Scientist: The target is an ester cyclase from Salinirubellus: MSDQTTGHDATQRDHAAVVRRYVEEGYNEKDPAVLRETMTDDVVAHGLLGVDGPVEGLDAYAEYAGELLGAFPDVRGELHETFVSGDRVAARWTLAGTHEGPMFGVEPTGESIAVEGVALFRIADGKITEKRYRQDDLGLFEQLGLVEDPTG

The starting design is a 63-residue minibinder: MSSEEIYDVLLDALFKWWDGDDSEEESLEIAKENPELAKLFQVMYKFKKQNSKSDAKKLIKKI

In silico complex, binder last:
């Protein structure tokens, strides 16, 4: 049996797979165990919608994720490009769903949305330790009908 | 420069850019030779600019 994984290349495939699992299984299956299996207990996430500053720790991240999944119960993520160098990953994906639950005090609008997000990740021991996220938040609010022309 | 070296340089640049140590023009020039990577840079830069200018955080707080 010669099915050996080469060291460096296998590690990079593992890092890409962790991010793919986080995006695809995390959004599509909505299983909280996915967060525990892909993120460290001390994970830090930046740039999250509705939050001033970082979200620190897996418990806080899971609470935040639960609120957003509640707002978009049918959300699906589609992973596009992933780039890996050592312990760092950059990834782009689209989130699509329908606004059917409350979101930060906003009553459900019933609107369907599709928005892009891009994140930088750090990986240690097969788990995400940091997420630095940018999303098309303006496009989200426009699609939800929550941003109006101020000219009146 | 090998593909691996290019990815290392560009991912390092994105992390530094996020930290406020920024070289957008140099990074975009290197990324031109990889359209998928260039797309990722362009999208990330666009959303930083849009979100900062749109006052999205203030709208969320009001909601």
């Amino acid at each position: 049996m010669s099915d050996q994984t080469t060291g460096h290349d296998a590690t990079q495939r593992d890092h890409a797979a962790v991010v793919r699992r986080y995006v695809e299984e995390g959004y599509n299956e909505k299983d909280p165990a996915v967060l525990r299996e892909t993120m460290t207990d001390d994970v830090v996430a930046h740039g999250l919608l509705g939050v001033d500053g970082p979200v620190e720790g897996l418990d806080a991240y899971a609470e935040y994720a639960g609120e957003l999944l509640g707002a978009f119960p049918d959300v699906r993520g589609e992973l596009h490009e992933t780039f890996v160098s050592g312990d760092r990953v950059a990834a782009r994906w689209t989130l699509a769903g329908t606004h059917e639950g409350p979101m930060f005090g906003v009553e459900p609008t019933g609107e369907s949305i599709a928005v892009e997000g891009v994140a930088l990740f750090r990986i240690a021991d097969g788990k995400i330790t940091e997420k630095r996220y940018r999303q098309d938040d303006l496009g989200l609010f426009e699609q939800l009908g929550l941003v109006e022309d101020p000219t009146g | 420069m090998s593909s691996e070296e290019i990815y290392d340089v560009l991912l390092d640049a994105l992390f530094k850019w996020w930290d406020g140590d920024d070289s957008e023009e140099e990074s975009l020039e290197i990324a031109k030779e990889n359209p998928e990577l260039a797309k990722l840079f362009q999208v990330m830069y666009k959303f930083k600019k849009q979100n900062s200018k749109s006052d999205a955080k203030k709208l969320i707080k009001k909601i």

Where does it sit?

Colleague: Binder helices 1 and 3 lie across the target's strands, covering the hydrophobic Phe83, Ala90, Val118 and Leu120 and the neighboring Arg88, Arg132 and Arg134. Helix 4 reaches target Phe141. All structures here are predicted, and every change in binding is computed from them, not measured.

Scientist: Take the binder swaps Asp19Gln, Asn34Arg and Lys48Arg. What do the old residues touch, and how does the mutant fare?

Colleague: Asp19 forms a salt bridge with target Arg132, Asn34 grazes target Phe83, and Lys48 lies against target Arg134. The mutant is computed to be unfavorable, with no reliable placement. Losing the bridge while adding positive charge may suit this arginine-rich site poorly.

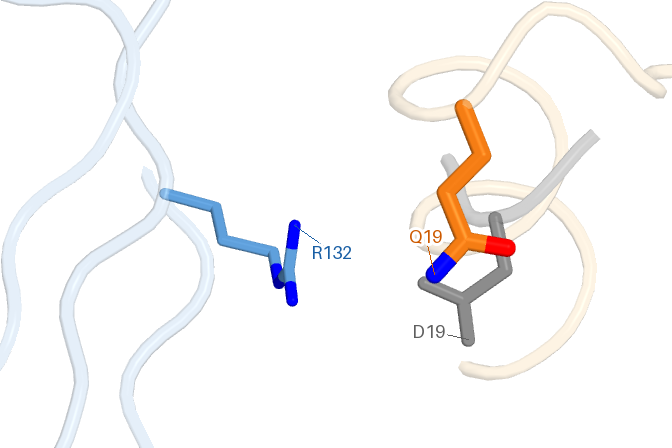
Asp19Gln beside target Arg132, with the old side chain gray, the new one orange and target residues blue. Here and below, any dashes link polar atoms that lie close in one sampled model; some don't hold up in repeat predictions, and the text doesn't count them.

Scientist: What about Asp8Glu, Leu14Val, Glu36Ser and Leu37Ile?

Colleague: Asp8 bonds to target Ser85 and Arg88, Leu14 meets target Leu120, and the other two touch target Phe83. Together the swaps are computed to be unfavorable. No clear pose emerges, so looser packing is only a guess.

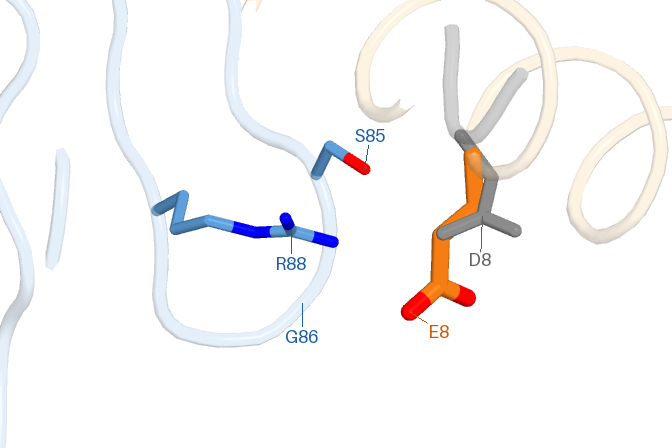
Asp8Glu with target Ser85 and Arg88.

Scientist: And Glu4Ile, Lys39Gln, Leu40Gly and Ile63Leu?

Colleague: Leu40, in helix 3, covers target Phe83, Ala90, Ala91 and Val118. Glu4 hydrogen-bonds to target His8, and the others touch little. This mutant is computed to be strongly unfavorable, its placement uncertain. Glycine probably leaves the hydrophobic patch bare and weakens the helix.

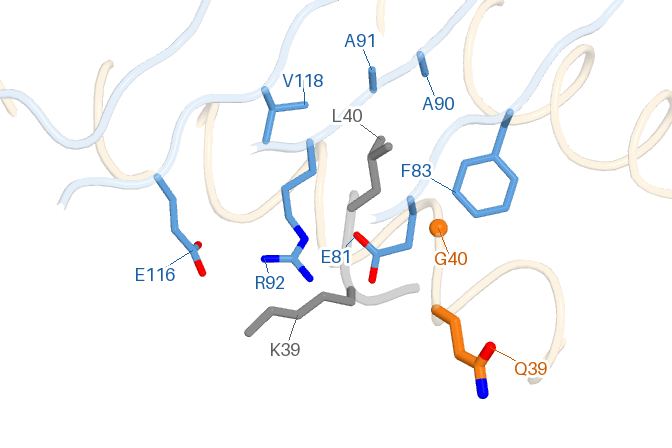
Leu40Gly and Lys39Gln, laid onto the earlier pose, near target Phe83, Arg92 and Val118.

Scientist: How about Leu11Ala, Leu37Phe, Leu40Glu and Phe47Leu?

Colleague: Leu37 and Leu40 share target Phe83. Leu11 contacts target Val84, Ser85, Arg88 and Ala90, while Phe47 spans target Glu116 and Arg134 through Asp136. The computed effect is very unfavorable, with no dependable pose. Burying a charge at binder position 40 is one plausible cause.

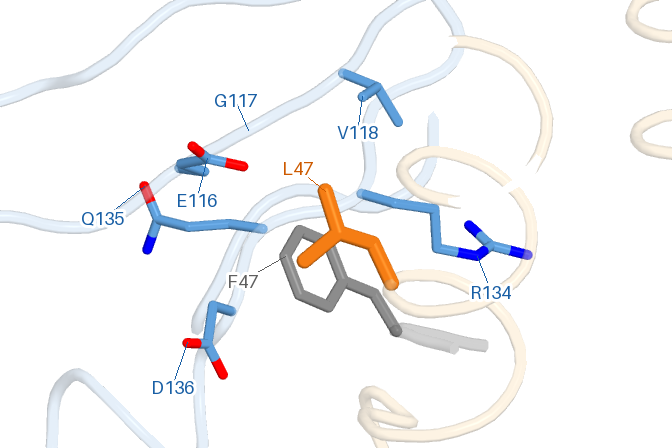
Phe47Leu with target Glu116, Arg134 and Asp136.

Scientist: What happens with Trp18Tyr, Gln50Arg and Asp55Glu?

Colleague: Trp18, in helix 1, rests against target His46 and Arg132 through Arg134. Gln50 hydrogen-bonds to target Asp136, and Asp55 has no lasting partner. The mutant is computed to be favorable and becomes the parent sequence, the base for further swaps. Tyr18 keeps the ring packing, adds target Leu120, and hydrogen-bonds to the target backbone at His46 and Tyr133. Arg50 forms salt bridges with target Asp136 and Glu142, while Glu55 grazes target Val147. Either the hydroxyl or the matched charges could explain the gain.

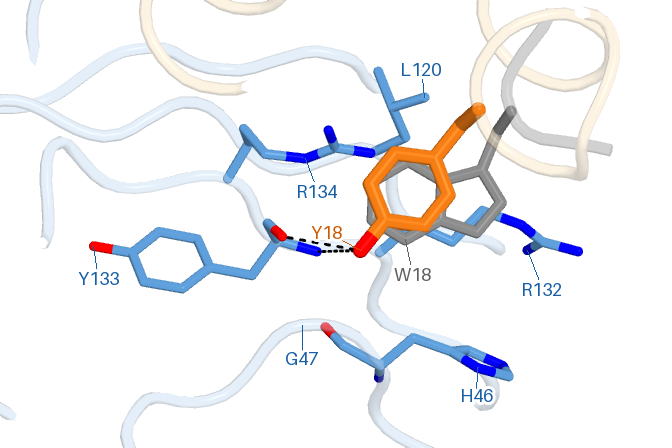
Trp18Tyr with target His46, Leu120 and Tyr133.

Scientist: From there, Glu4Asp, Tyr18Met and Leu40Ile?

Colleague: Glu4 touches target His8, Tyr18 makes those backbone bonds, and Leu40 covers the hydrophobic patch. The combination is computed to be strongly unfavorable. Met18 loses target His46 and Tyr133, and Ile40 keeps only target Ala90, suggesting that shape matters as well as hydrophobicity.

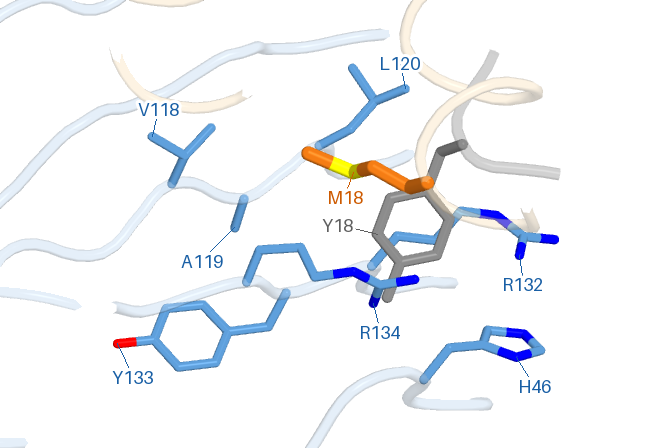
Tyr18Met with target His46, Tyr133 and Arg134.

Scientist: Met44Trp with Ile63Leu?

Colleague: Met44 contacts target Val118, Leu120 and Arg134. The terminal Ile63 now reaches target Gly50, Phe104, Val106 and Phe141. The pair is computed to be highly unfavorable. Leu63 shifts to target Val106 and Leu146. Trp44 keeps methionine's partners, but binder Tyr18 loses target Leu120 and Tyr133, perhaps through crowding.

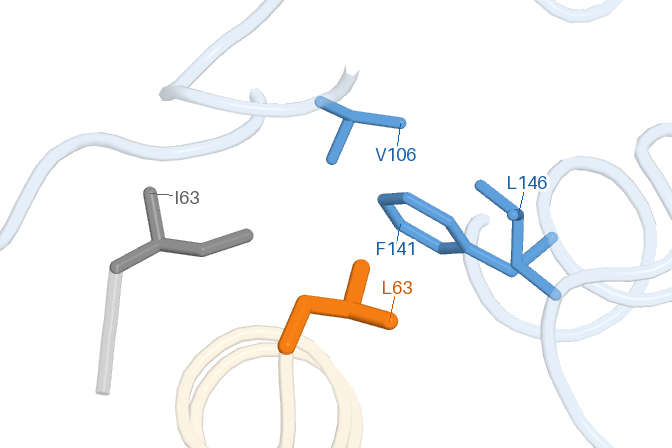
Ile63Leu, with the old binder laid onto the new pose, near target Val106, Phe141 and Leu146.

Scientist: And Glu36Gln with Met44Asp?

Colleague: Glu36 leans on target Phe83, and Met44 on the same three residues. This is computed to be very unfavorable, and the binder finds no convincing position. Aspartate probably suits target Val118 and Leu120 poorly, even with an arginine nearby.

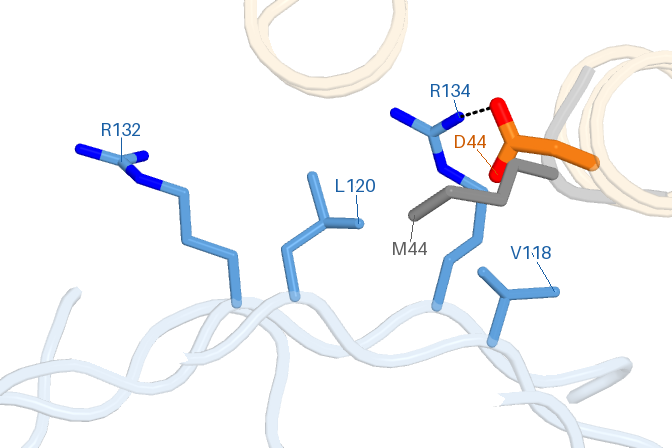
Met44Asp with target Val118, Leu120 and Arg134.

Scientist: What of Phe15Ser, Glu36Phe and Leu40Tyr?

Colleague: Phe15 lies among target Arg88, Leu120, Phe121, Arg122 and Arg132, and the other two share target Phe83. The computed change is strongly unfavorable, without a reliable pose. Serine gives up a broad packing surface, and tyrosine may overfill leucine's space.

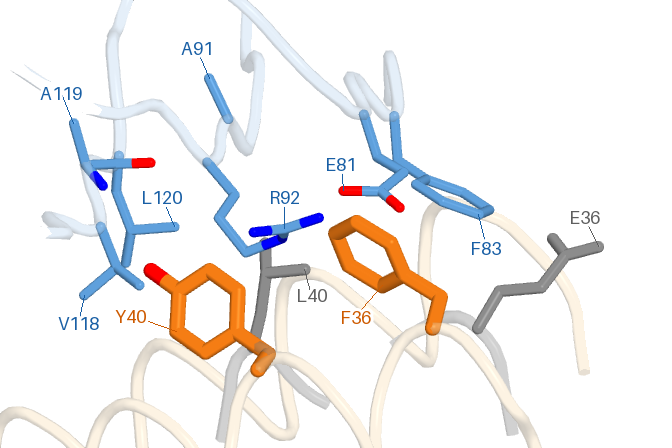
Leu40Tyr and Glu36Phe with target Phe83, Arg92 and Val118.

Scientist: Asp8Leu, Arg50Trp and Glu55Ile?

Colleague: Asp8 pairs with target Arg88, Arg50 pairs with target Asp136 and Glu142, and Glu55 skims target Val147. The mutant is computed to be highly unfavorable, its placement unresolved. Trading charge pairs for oily groups may be costly.

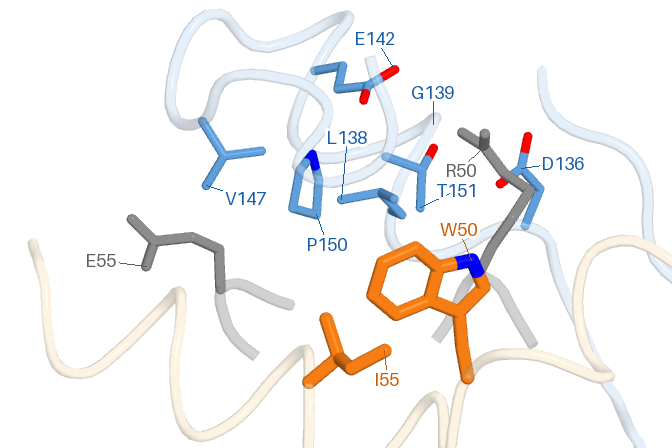
Arg50Trp and Glu55Ile with target Asp136, Glu142 and Val147.

Scientist: How do Tyr7Thr and Ala56Thr fare?

Colleague: Tyr7 rests on target Phe83, and Ala56, in helix 4, on target Leu138. The pair is computed to be favorable and enters the parent sequence. Thr7 only brushes the target, while Thr56 adds target Phe141. That extra packing may help, though neither swap is tested alone.

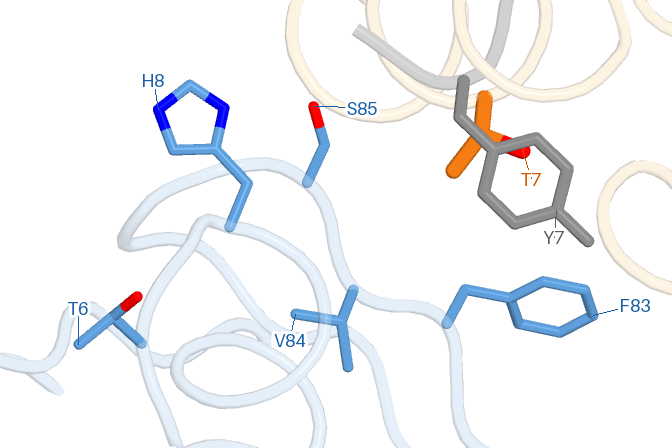
Tyr7Thr with target Phe83, Val84 and Ser85.

Scientist: Then Thr7Phe, Tyr18Ala and Phe47Asn?

Colleague: Thr7 makes little contact, while Tyr18 and Phe47 both lie along the target strand carrying Arg134. The result is computed to be strongly unfavorable. Phe7 reaches target Phe83, and Ala18 and Asn47 make hydrogen bonds, but these apparently cannot replace two well-packed rings.

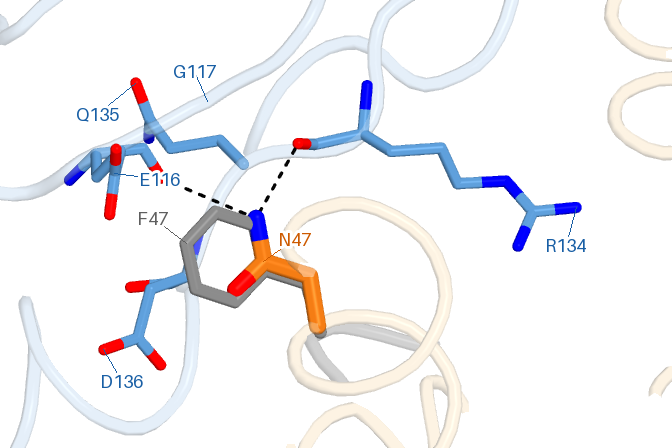
Phe47Asn with target Glu116, Arg134 and Gln135.

Scientist: What about Leu11Ile, Glu36Gly, Val43Asp and Leu59Met?

Colleague: Leu11 covers target Phe83 through Ser85, Arg88 and Ala90. Glu36 touches target Phe83, Val43 target Val118, and Leu59 target Phe141, Leu146 and Val147. Computed to be favorable, this mutant becomes the parent sequence. Ile11 and Met59 keep the same partners, Gly36 hardly touches, and Asp43 sits near the like-charged target Glu116. Binder Asp8 also loses its salt bridge. The contacts don't explain this gain.

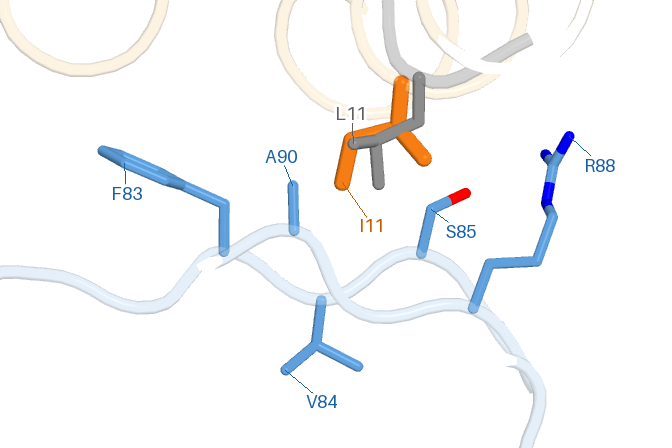
Leu11Ile with target Phe83, Arg88 and Ala90.

Scientist: Leu14Gln with Phe47Gly?

Colleague: Leu14 meets target Leu120, and Phe47 covers target Glu116, Gly117 and Arg134 through Asp136. The computed effect is very unfavorable. Neither replacement holds a contact and the binder sits differently, suggesting that one or both old side chains help position it.

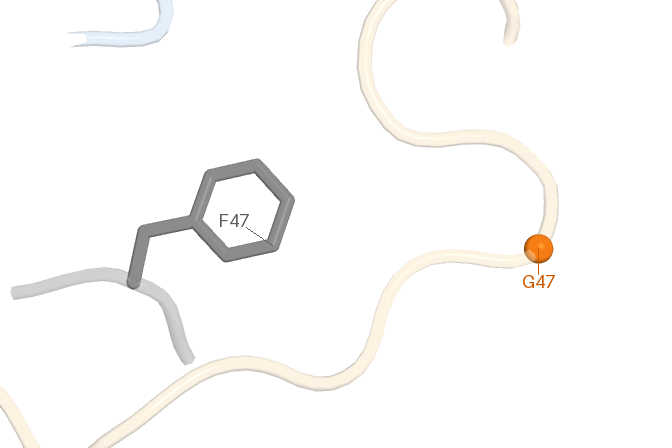
Phe47Gly, with the old binder laid onto the new pose.

Scientist: And Asp8Tyr, Phe15Tyr, Met44Tyr and Thr56Met?

Colleague: Asp8 hydrogen-bonds to target Ser85, Phe15 and Met44 share target Leu120, and Thr56 touches target Asp137, Leu138 and Phe141. The set is computed to be unfavorable. Tyr15 and Tyr44 gain hydrogen bonds, but Tyr8 loses one and Tyr44 leaves target Val118 and Leu120. Those losses may outweigh the gains.

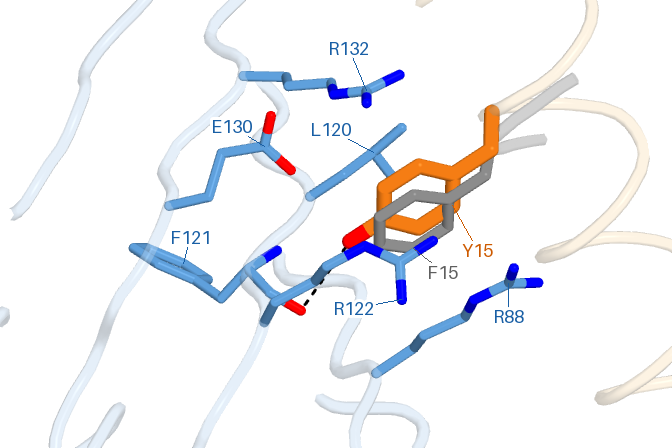
Phe15Tyr with target Arg88, Phe121 and Arg132.

Scientist: Met44Leu with Met59Ile?

Colleague: Met44 touches target Val118, Leu120 and Arg134, and Met59 target Phe141, Leu146 and Val147. This is computed to be about neutral, so the parent sequence stays. Leu44 keeps only target Arg134 and Ile59 loses target Val147. Gains elsewhere, such as binder Tyr18 meeting target Leu120, may compensate.

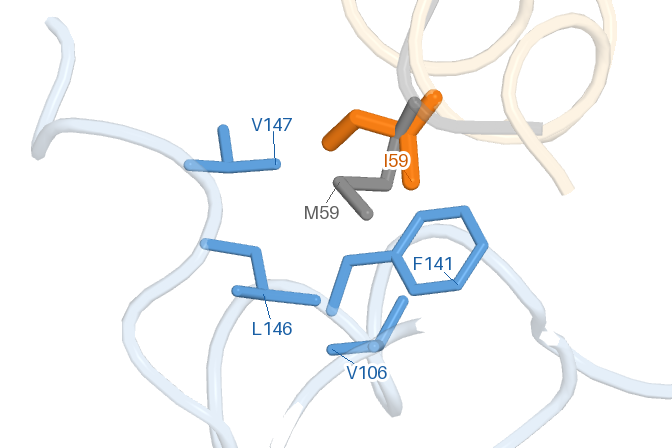
Met59Ile with target Phe141, Leu146 and Val147.

Scientist: How about Thr7Leu and Phe47His?

Colleague: Thr7 grazes target Phe83 and Val84, and Phe47 spans two target strands. The mutant is computed to be unfavorable. Leu7 settles against target Phe83, but His47 loses target Glu116 and Gly117. The smaller, more polar ring probably covers this surface less well.

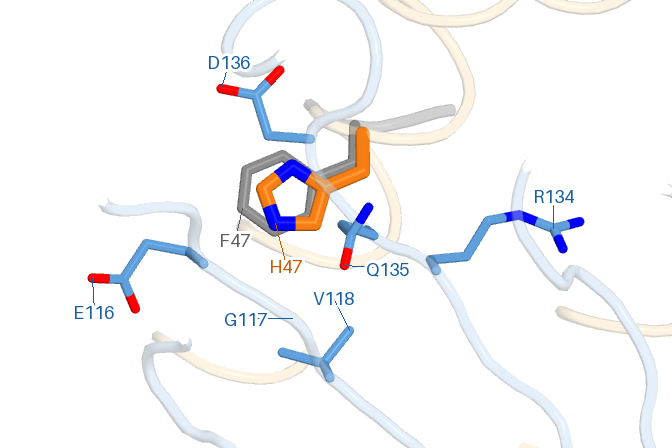
Phe47His with target Glu116, Gly117 and Arg134.

Scientist: Asp12Glu, Asn34Ala and Asn51Ser?

Colleague: Asp12 forms a salt bridge with target Arg88, Asn34 skims target Phe83, and Asn51 hydrogen-bonds to the target backbone at Gln135, Asp137 and Leu138. These swaps are computed to be unfavorable. Glu12 loses the bridge and Ser51 those bonds, while Ala34 sits clear. Side-chain length seems to matter for such polar contacts.

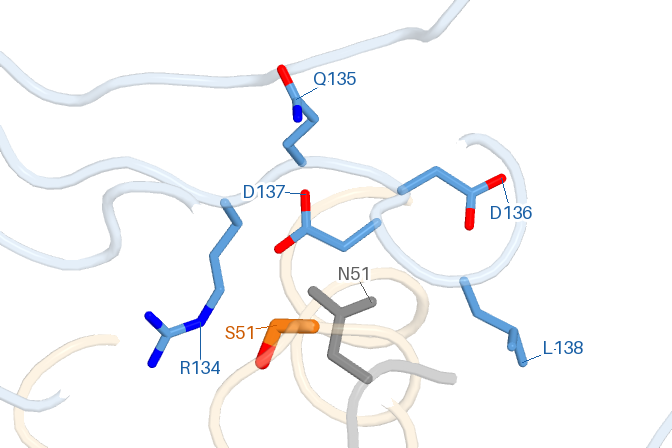
Asn51Ser with target Gln135, Asp137 and Leu138.

Scientist: What about Asp8Ala, Met44Leu and Ile60Tyr?

Colleague: Asp8 bonds to target Ser85, Met44 touches target Val118, Leu120 and Arg134, and Ile60 meets target Phe141. The mutant is computed to be favorable and becomes the parent sequence. Ala8 and Leu44 make less contact, but Tyr60 keeps target Phe141 and adds a hydrogen bond to target Asp137. Tyrosine plausibly suits that mixed surface, though its contribution is not isolated.

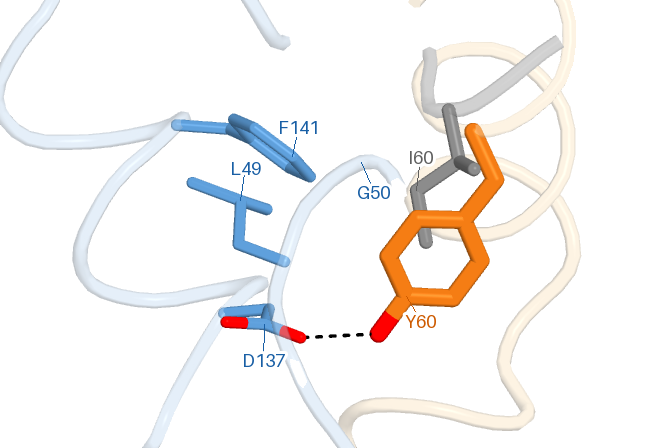
Ile60Tyr with target Asp137 and Phe141.

Scientist: Which design comes out best overall?

Colleague: That one, computed to be far more favorable than the start. It carries Tyr7Thr, Asp8Ala, Leu11Ile, Trp18Tyr, Glu36Gly, Val43Asp, Met44Leu, Gln50Arg, Asp55Glu, Ala56Thr, Leu59Met and Ile60Tyr.

Its sequence is: MSSEEITAVLIDALFKWYDGDDSEEESLEIAKENPGLAKLFQDLYKFKKRNSKSETKKMYKKI

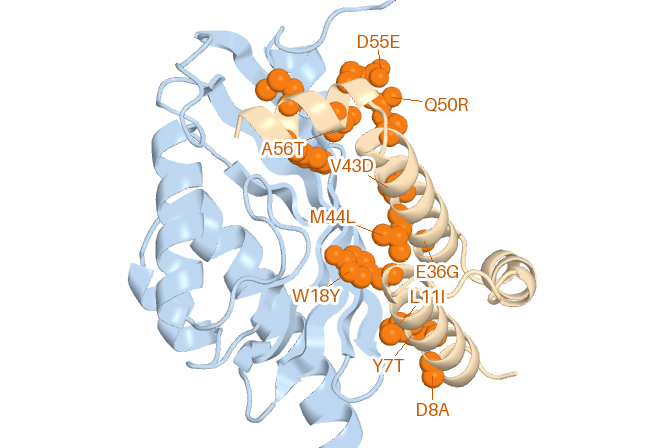
The final complex, target pale blue and binder pale orange, with side chains that differ from the start as orange spheres.

Scientist: So what does this target want from a binder?

Colleague: The swaps come in groups, so single positions are inferences. Over the target's strands, the predictions favor aliphatic side chains at binder positions 11, 14 and 40, methionine or leucine at 44, and the rings of Phe15, Tyr18 and Phe47. Around that core they favor matched polar groups: binder Asp12 and Asp19 facing target arginines, Arg50 facing target acids, and Asn51 reaching the target backbone. Binder Thr56, Met59 and Tyr60 gather around target Phe141, while binder positions 7, 8 and 36 tolerate small residues.

The predictions argue against removing those core rings, placing acids or bulky aromatics at 40 or 44, shrinking Leu40, and changing the reach of well-placed polar side chains.